# Tuning a minibinder against a lipocalin-like protein

The target is a lipocalin-like domain-containing protein from Bacteroidota. The site considered here spans several β-strands, a short helical turn and neighboring loops, and the binder is a helical miniprotein of 92 residues.

Target sequence: MKNTTFLLLLFVLNSALAQKTKSDFLGSWTLVSVENINSDGTKNLPYDVNPKGILFFDEKGNYAIEIYKNERPKIVSGDKNKCTPEENASIVQGSNAHFGIYEIDEKNKILTFKIKTASFPNWEGTVQKRSYTFINNELKYVVTNTTQGGKAVSAEVVWKKL

Starting binder: SAEYNRRLRSSLAQIRVLHKQLDPDFDDVPDVSPQFAELHRGITAAEAREILESAVAFAEELLAEDKGDDEESKAIKRELRRAIRKAKELLA

The predicted pose of the binder on its target:
Amino acid sequence: MKNTTFLLLLFVLNSALAQKTKSDFLGSWTLVSVENINSDGTKNLPYDVNPKGILFFDEKGNYAIEIYKNERPKIVSGDKNKCTPEENASIVQGSNAHFGIYEIDEKNKILTFKIKTASFPNWEGTVQKRSYTFINNELKYVVTNTTQGGKAVSAEVVWKKL
Amino acid sequence: SAEYNRRLRSSLAQIRVLHKQLDPDFDDVPDVSPQFAELHRGITAAEAREILESAVAFAEELLAEDKGDDEESKAIKRELRRAIRKAKELLA
């Protein structure tokens, strides 16, 4: 008579992909790319191929974004009160910064910006929602209300977690 | 301040544009700059409703800041409170 008791360790490989939660957003992010998507499906790079930027989310619900075109003119005079109109236009068009309160809808994959202050003043006091994807350490979201004219109907912004 | 008034005006314009998108018969939409007409181009009715709900809540936070004592600020606040009331009726 043999009582053989095998405790079968069922390795339940949890193949369910871990979903990103609000805590995964917290901290600092560096800009990877900004791409305009034109009405004919073509793309252009409003901040060129090497944009610079940083994005922060804190645990209290604050966010901050800075986006800069890498190739911006230096002010010839060395005095920011003595820019030419062309220097002013290039620097303004090559920059986008805003901060305020953020919210994450993890179920619907929507990132909400309640914009308190913005370098484009028309955004101040507005709420803007971004559909996002968050795969590995990359956050991509879509902007449907670009600040740039011409053919663009939306923009895709990609961030990488630091 | 001028910054506070800019926030109030942008908030008001956004709420009115979204209200019009959700209710085509809504006619309380004064002159709106082209950038606000572009702000929500191509969104669905469901997306517009979600943004409007959030915009109403944010507008209430702006009003609660207890700023803007001059006549211009007071006038904008009155219009914003009216827009909030109409938007809440739509969303109900």
């Amino acid at each position: 008579m043999k009582n053989t008791t095998f405790l079968l360790l069922l390795f339940v490989l949890n193949s369910a992909l871990a979903q990103k939660t609000k805590s995964d957003f917290l901290g600092s992010w560096t800009l990877v790319s900004v791409e305009n998507i034109n009405s004919d499906g073509t793309k252009n790079l409003p901040y060129d191929v090497n944009p610079k930027g940083i994005l922060f989310f804190d645990e209290k619900g604050n966010y901050a974004i800075e986006i800069y075109k890498n190739e911006r003119p230096k002010i010839v005079s060395g005095d920011k009160n003595k820019c030419t109109p062309e220097e002013n236009a290039s620097i303004v068009q090559g920059s986008n910064a805003h901060f305020g309160i953020y919210e994450i809808d993890e179920k619907n994959k929507i990132l909400t910006f309640k914009i308190k202050t913005a370098s484009f003043p028309n955004w101040e006091g507005t709420v803007q929602k971004r559909s996002y994807t968050f795969i590995n350490n990359e956050l991509k979201y879509v902007v449907t209300n670009t600040t740039q004219g011409g053919k663009a109907v939306s923009a895709e912004v990609v961030w990488k977690k630091l | 301040s001028a910054e506070y008034n800019r926030r109030l005006r942008s908030s008001l314009a956004q709420i009115r544009v979204l209200h019009k998108q959700l209710d085509p018969d809504f006619d309380d939409v004064p002159d709106v700059s082209p950038q606000f007409a572009e702000l929500h181009r191509g969104i669905t009715a469901a997306e517009a409703r979600e943004i409007l709900e959030s915009a109403v809540a944010f507008a209430e936070e702006l009003l609660a800041e207890d700023k803007g004592d001059d006549e211009e600020s007071k006038a904008i606040k009155r219009e914003l409170r009216r827009a909030i009331r109409k938007a809440k009726e739509l969303l109900a």

Every structure and binding outcome here is a prediction from a modeled interface, not a measurement. All mutations are in the binder, and each variant is compared with the parent sequence, meaning the best design so far.

## Around target Val127, Lys129 and Asn145

Glu50→Trp + Ile51→Tyr replaces two helix 3 residues that rest against target Lys129. Relative to the parent sequence, the pair weakens the predicted association. No reliable bound arrangement emerges. Two large rings may crowd this spot, though neither can be blamed alone.

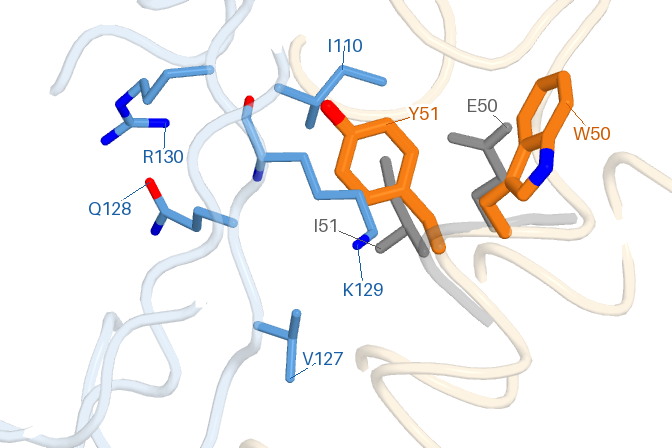
Glu50→Trp + Ile51→Tyr is overlaid on the parent pose near target Val127, Gln128 and Lys129, with old side chains gray, new ones orange and target residues blue. In every panel, a dashed line is a polar contact in that particular model; some don't hold up in repeat predictions, and the text doesn't count them.

Leu39→Gln puts an amide on helix 2, where leucine touches target Gln128 and Asn145. Its predicted affinity trails that of the parent sequence. The modeled complex is too uncertain to show why.

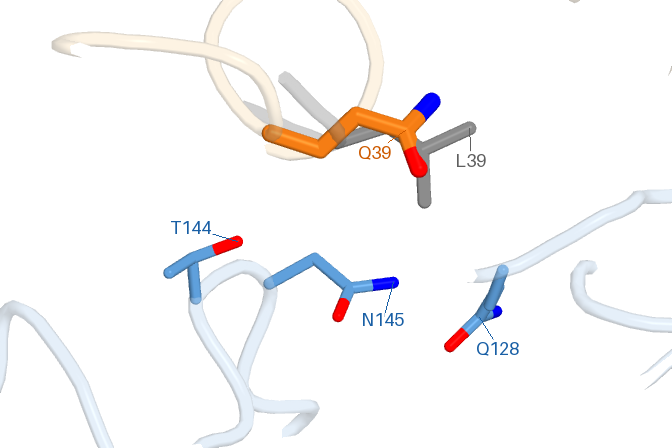
Leu39→Gln is overlaid on the parent pose beside target Gln128, Thr144 and Asn145.

Gln14→Ile + Ile51→Val changes a glutamine that lies against target Thr126 and Val127, hydrogen-bonding to the latter's backbone, and shortens the isoleucine beside target Lys129. This variant's computed binding is weaker than the parent's, and its placement is unresolved. Isoleucine cannot supply the glutamine's hydrogen bond, which may be part of the cost.

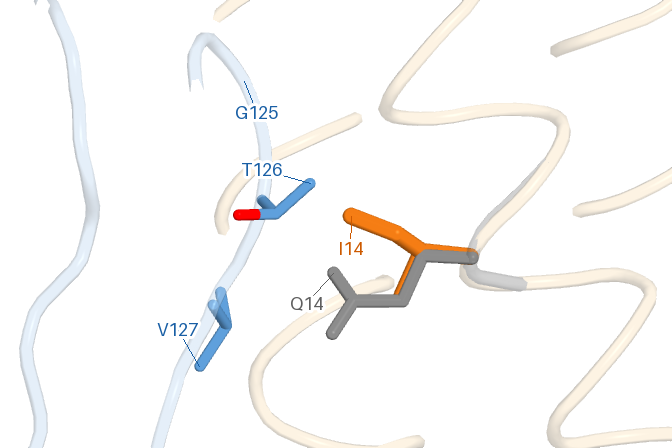
Gln14→Ile is overlaid on the parent pose near target Gly125, Thr126 and Val127.

Arg41→Lys keeps the positive charge on a residue that only grazes target Thr144 and Ala152. The prediction is that it probably binds more loosely than the parent. There is no dependable pose, and such faint original contacts do not explain the loss.

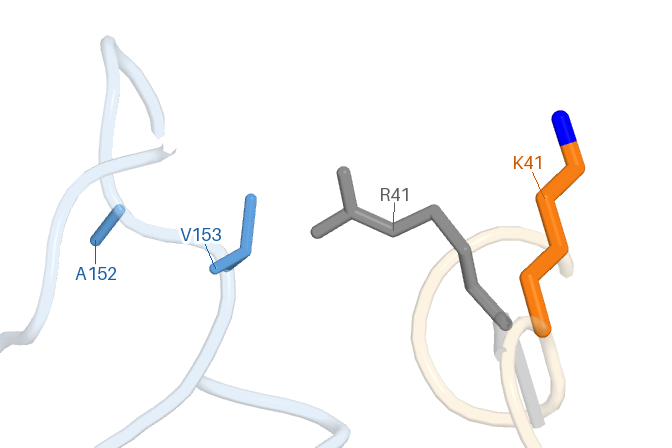
Arg41→Lys is overlaid on the parent pose by target Ala152 and Val153.

## The target's helical turn and nearby strands

Ser10→Asn lengthens a helix 1 residue that hydrogen-bonds to the backbone of target Glu124. The mutation greatly strengthens the predicted association, and this variant becomes the parent sequence. Asn10 keeps that bond, adds others to the backbone of target Pro121 and Asn122, and nestles against Asn122. Its longer, branched amide probably reaches backbone groups that a hydroxyl cannot. Elsewhere, binder Gln35 gains a hydrogen bond to target Asn122, while binder Ala55 eases away from target Val127.

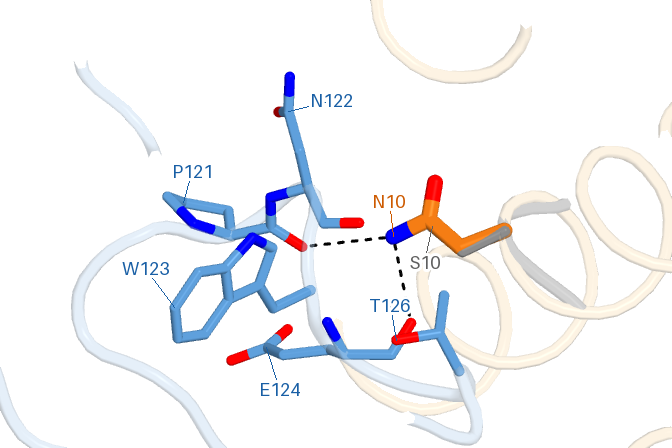
Ser10→Asn is shown with target Pro121, Asn122, Trp123 and Glu124.

Gln35→Lys + Ile51→Ala alters that partner of target Asn122 and trims the side chain touching target Lys129. The modeled affinity falls below the parent's. The binder sits differently, with Lys35 against target Ile37, salt-bridged to target Glu156 and near the like charge of target Lys140. Ala51 has no lasting contact. The new salt bridge apparently does not make up for the arrangement it replaces.

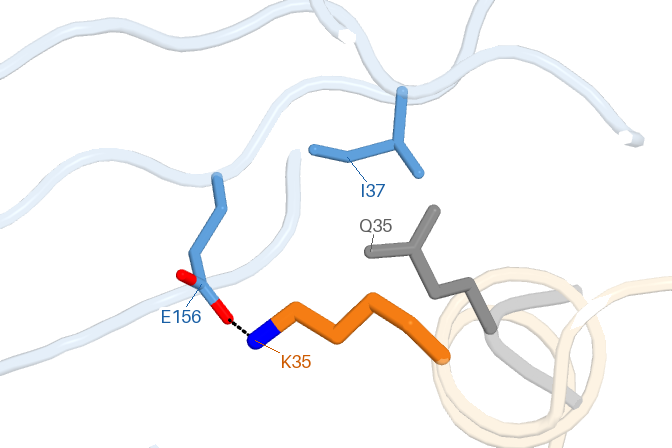
Gln35→Lys is shown near target Ile37 and Glu156, with the parent binder overlaid on the new pose.

Asn10→His substitutes a ring for the amide bonded to the backbone of the target's turn. Binding is predicted to be far weaker than the parent's, with no trustworthy docking geometry. Histidine can form hydrogen bonds too, but its bulk and shape probably fit this turn poorly.

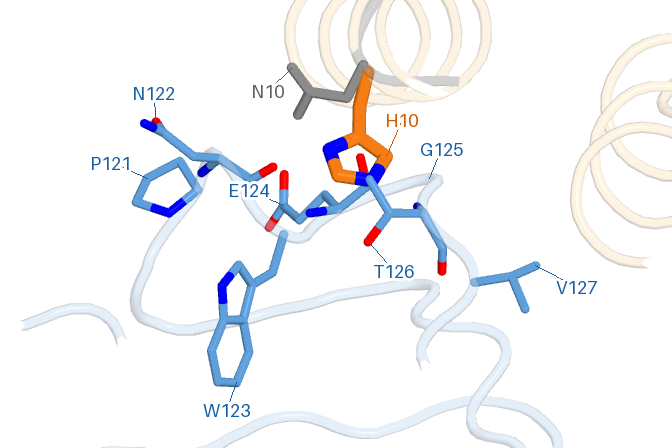
Asn10→His is overlaid on the parent pose beside target Pro121 through Val127.

Leu39→Gln + Ala57→Glu changes the leucine against target Asn145 and a helix 3 alanine with no persistent contact. This variant is expected to bind more tightly and becomes the parent sequence. Gln39 still touches target Asn145, while Glu57 forms a salt bridge with target Lys114 despite the negative target Glu103 nearby. Binder Glu50 also regains contact with target Lys129. Since Leu39→Gln alone fares worse in the starting binder, the salt bridge is a plausible explanation, but Ala57→Glu is not tested alone.

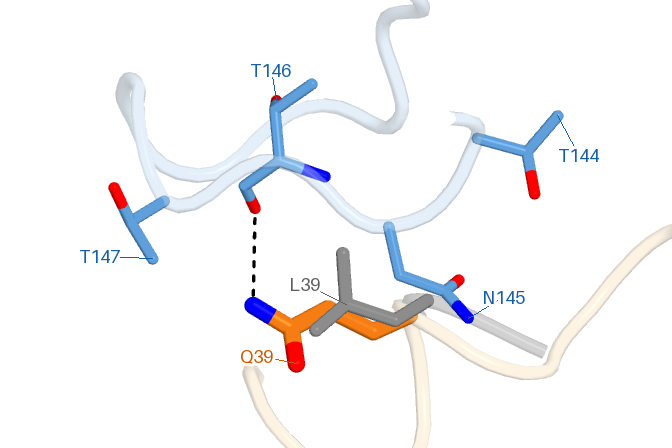
Leu39→Gln is shown beside target Thr144 through Thr147.

Asn10→Ser + Ser11→Ile removes the amide at the target's turn and enlarges a serine that skims target Gly125. Together they sharply weaken the modeled association. Of the hydrogen bonds at the turn, Ser10 retains only the one to target Glu124. Ile11 makes a backbone-to-backbone bond with target Gly125, while binder Arg7 and Ser54 lose some packing. Given the earlier single mutation at position 10, losing asparagine is probably the main cost.

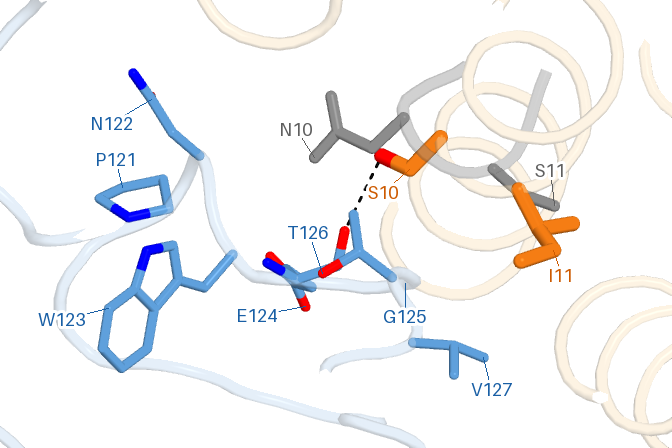
Asn10→Ser + Ser11→Ile is shown with target Pro121 through Val127.

## The central strands and the helix 2 edge

Phe58→Arg replaces a helix 3 ring lying across two target stretches, Lys114 to Lys116 and Gly125 to Val127. Its predicted affinity falls far short of the parent's. No convincing complex forms in the model, and a flexible, charged side chain is probably a poor substitute for a flat, nonpolar one between lysines.

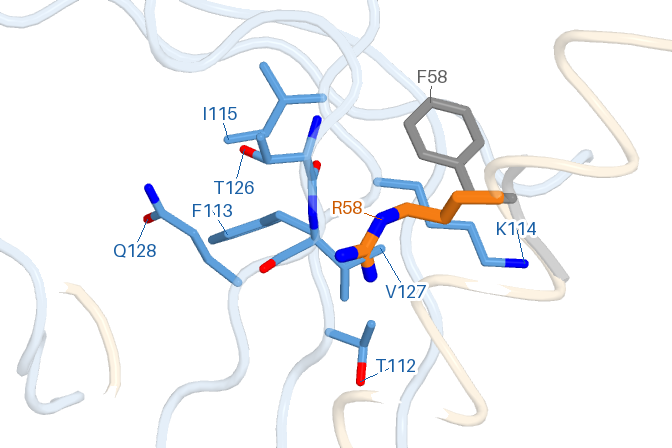
Phe58→Arg is overlaid on the parent pose near target Lys114, Ile115, Thr126 and Val127.

Phe58→His offers the same patch a smaller, more polar ring. Computed binding is much weaker than the parent's. His58 keeps much of the packing and hydrogen-bonds to the backbone of target Ile115, but no longer rests on target Lys116. Broad nonpolar coverage seems to matter more here than an added hydrogen bond.

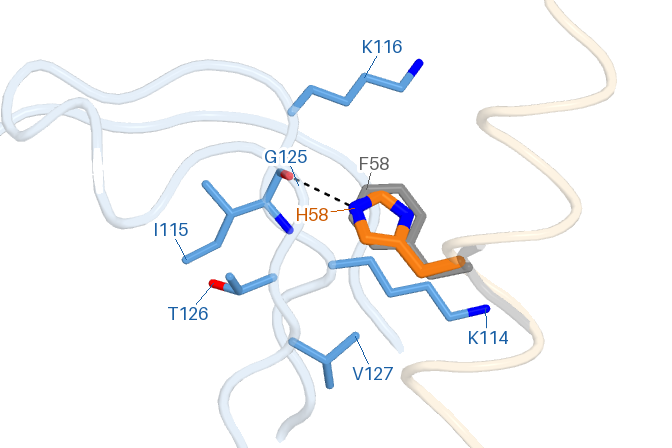
Phe58→His is shown with target Lys114 to Lys116 and Gly125 to Val127.

Gln39→Phe places a ring where glutamine meets target Asn145. In the prediction it is probably indistinguishable from the parent sequence, which is retained. Phe39 only brushes that asparagine, suggesting that the ring finds little surface to bury.

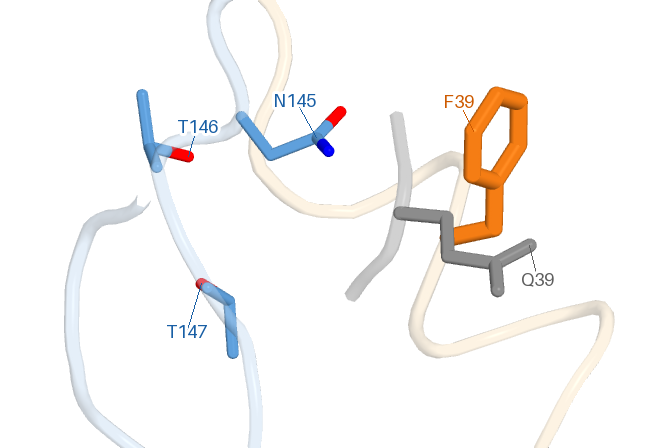
Gln39→Phe is shown beside target Asn145, Thr146 and Thr147.

Ser54→Gly + Phe58→Leu removes a serine that touches target Val127 and hydrogen-bonds to target Lys129, along with the ring spanning the strands. The predicted association weakens greatly. Gly54 makes only glancing contact, and Leu58 misses target Ile115 and Lys116. Both losses may contribute.

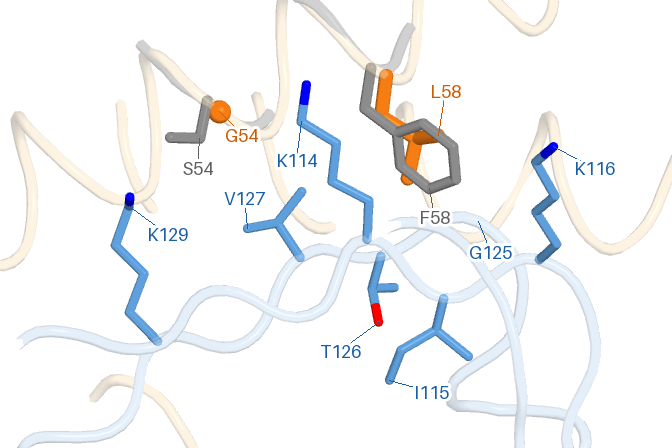
Ser54→Gly + Phe58→Leu is shown with target Lys114 to Lys116, Val127 and Lys129.

Glu38→Leu + Ala55→Ser changes residues that scarcely reach target Ala152 and Val127, respectively. The modeled affinity roughly equals the parent's, so neither is kept. Leu38 lies against target Thr146 and Gly150, with a backbone hydrogen bond to Thr146, while Ser55 remains marginal. Binder Glu65 also gains a salt bridge to target Lys116. The contacts do not explain why these additions bring no benefit.

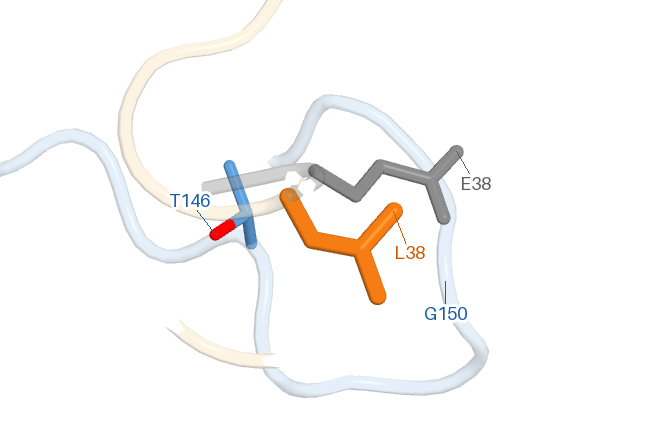
Glu38→Leu is shown with target Thr146 and Gly150.

Phe58→Ala cuts the strand-spanning side chain back to a methyl group. Predicted binding is far weaker than the parent's. Ala58 touches only target Lys114, binder Arg7 loses its hydrogen bond to the backbone of target Lys116, and binder Ser54 loses its packing against target Val127. The ring may therefore help seat other residues too.

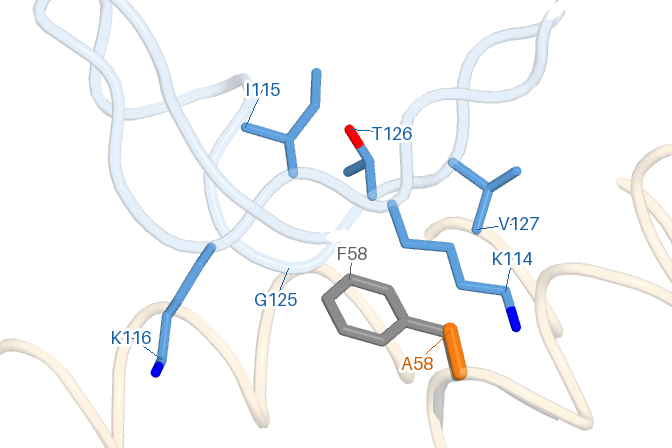
Phe58→Ala is shown with target Lys114 to Lys116 and Gly125 to Val127.

Gln39→Leu + His40→Tyr alters a glutamine resting on target Asn145 and a histidine just within reach of it. Binding is expected to be about the same, and the parent sequence stays. Leu39 skims target Asn145 through Thr147 and Tyr40 finds no steady partner, consistent with a loosely engaged edge.

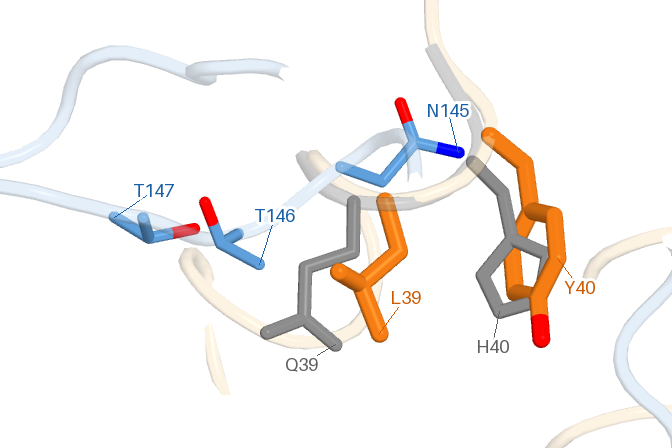
Gln39→Leu + His40→Tyr is shown near target Asn145, Thr146 and Thr147.

## Helix 3 and the target's lysines

Glu3→Ala + Glu61→Tyr replaces two glutamates, the first without a stable contact in this parent and the second salt-bridged to target Lys114. The pair strengthens the predicted association and is carried forward. Tyr61 lies against target Ile101 and Lys116 and hydrogen-bonds to that lysine, although binder Arg7 loses its bond to the same lysine's backbone. Ala3 has no steady contact. Tyrosine plausibly suits a site that mixes hydrocarbon surface with polar groups, but the two mutations' effects cannot be separated.

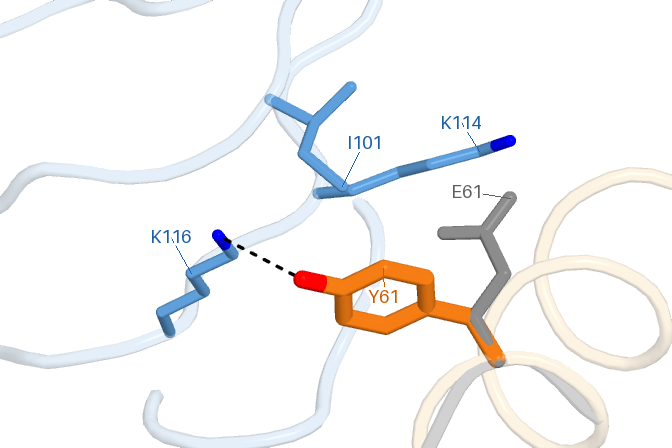
Glu61→Tyr is shown with target Ile101, Lys114 and Lys116.

Ser54→Gly + Phe58→Leu, now made in this new parent, again replaces the serine at target Val127 and Lys129 and the ring across the strands. Its computed affinity trails the parent's by a wide margin. Gly54 hardly reaches the target, Leu58 covers less than phenylalanine does, and binder Arg7 slips off target Lys116 and Gly125. Tyr61 apparently cannot compensate for thinner packing at the center.

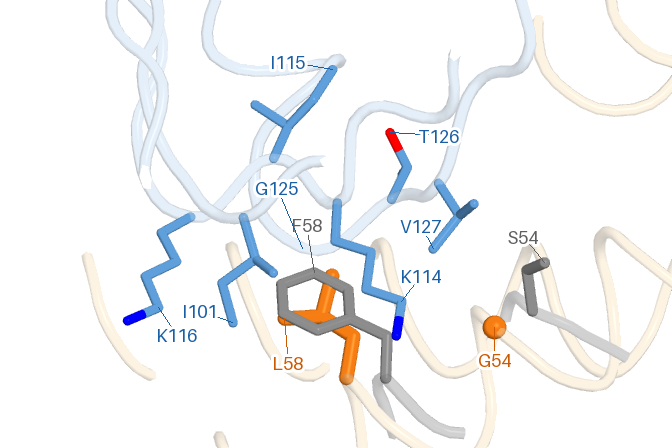
Ser54→Gly + Phe58→Leu is shown with target Ile101, Lys114 to Lys116 and Gly125 to Val127.

## The whole interface

The best design carries Glu3→Ala + Ser10→Asn + Leu39→Gln + Ala57→Glu + Glu61→Tyr and is predicted to bind far better than the starting binder, with a confidently modeled interface.

Final binder: SAAYNRRLRNSLAQIRVLHKQLDPDFDDVPDVSPQFAEQHRGITAAEAREILESAVEFAEYLLAEDKGDDEESKAIKRELRRAIRKAKELLA

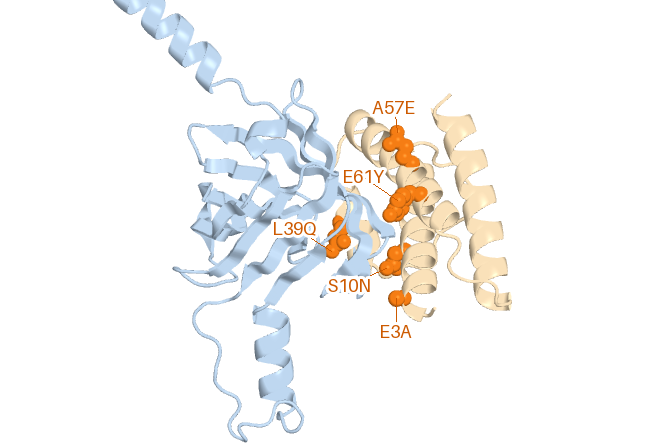
The final complex shows the target in pale blue and the binder in pale orange, with side chains that differ from the start as orange spheres.

The predictions favor two binder anchors: asparagine at position 10, whose amide bonds to the backbone of the target's turn, and phenylalanine at 58, whose nonpolar ring covers the adjacent strands. With less certainty, because the evidence comes from paired mutations, they favor glutamate at 57 facing target Lys114, tyrosine at 61 against target Ile101 and Lys116, hydrogen-bonding side chains at 14 and 54, and isoleucine at 51.

The changes to avoid are serine or histidine at binder position 10, smaller or charged replacements at 58, and paired bulky rings at 50 and 51. Along helix 2, extra hydrophobic surface at 38 to 40 brings no predicted gain, yet even the conservative Arg41→Lys can cost predicted affinity. Above all, the models favor a well-fitted amide at the target's turn and a broad aromatic face on its strands.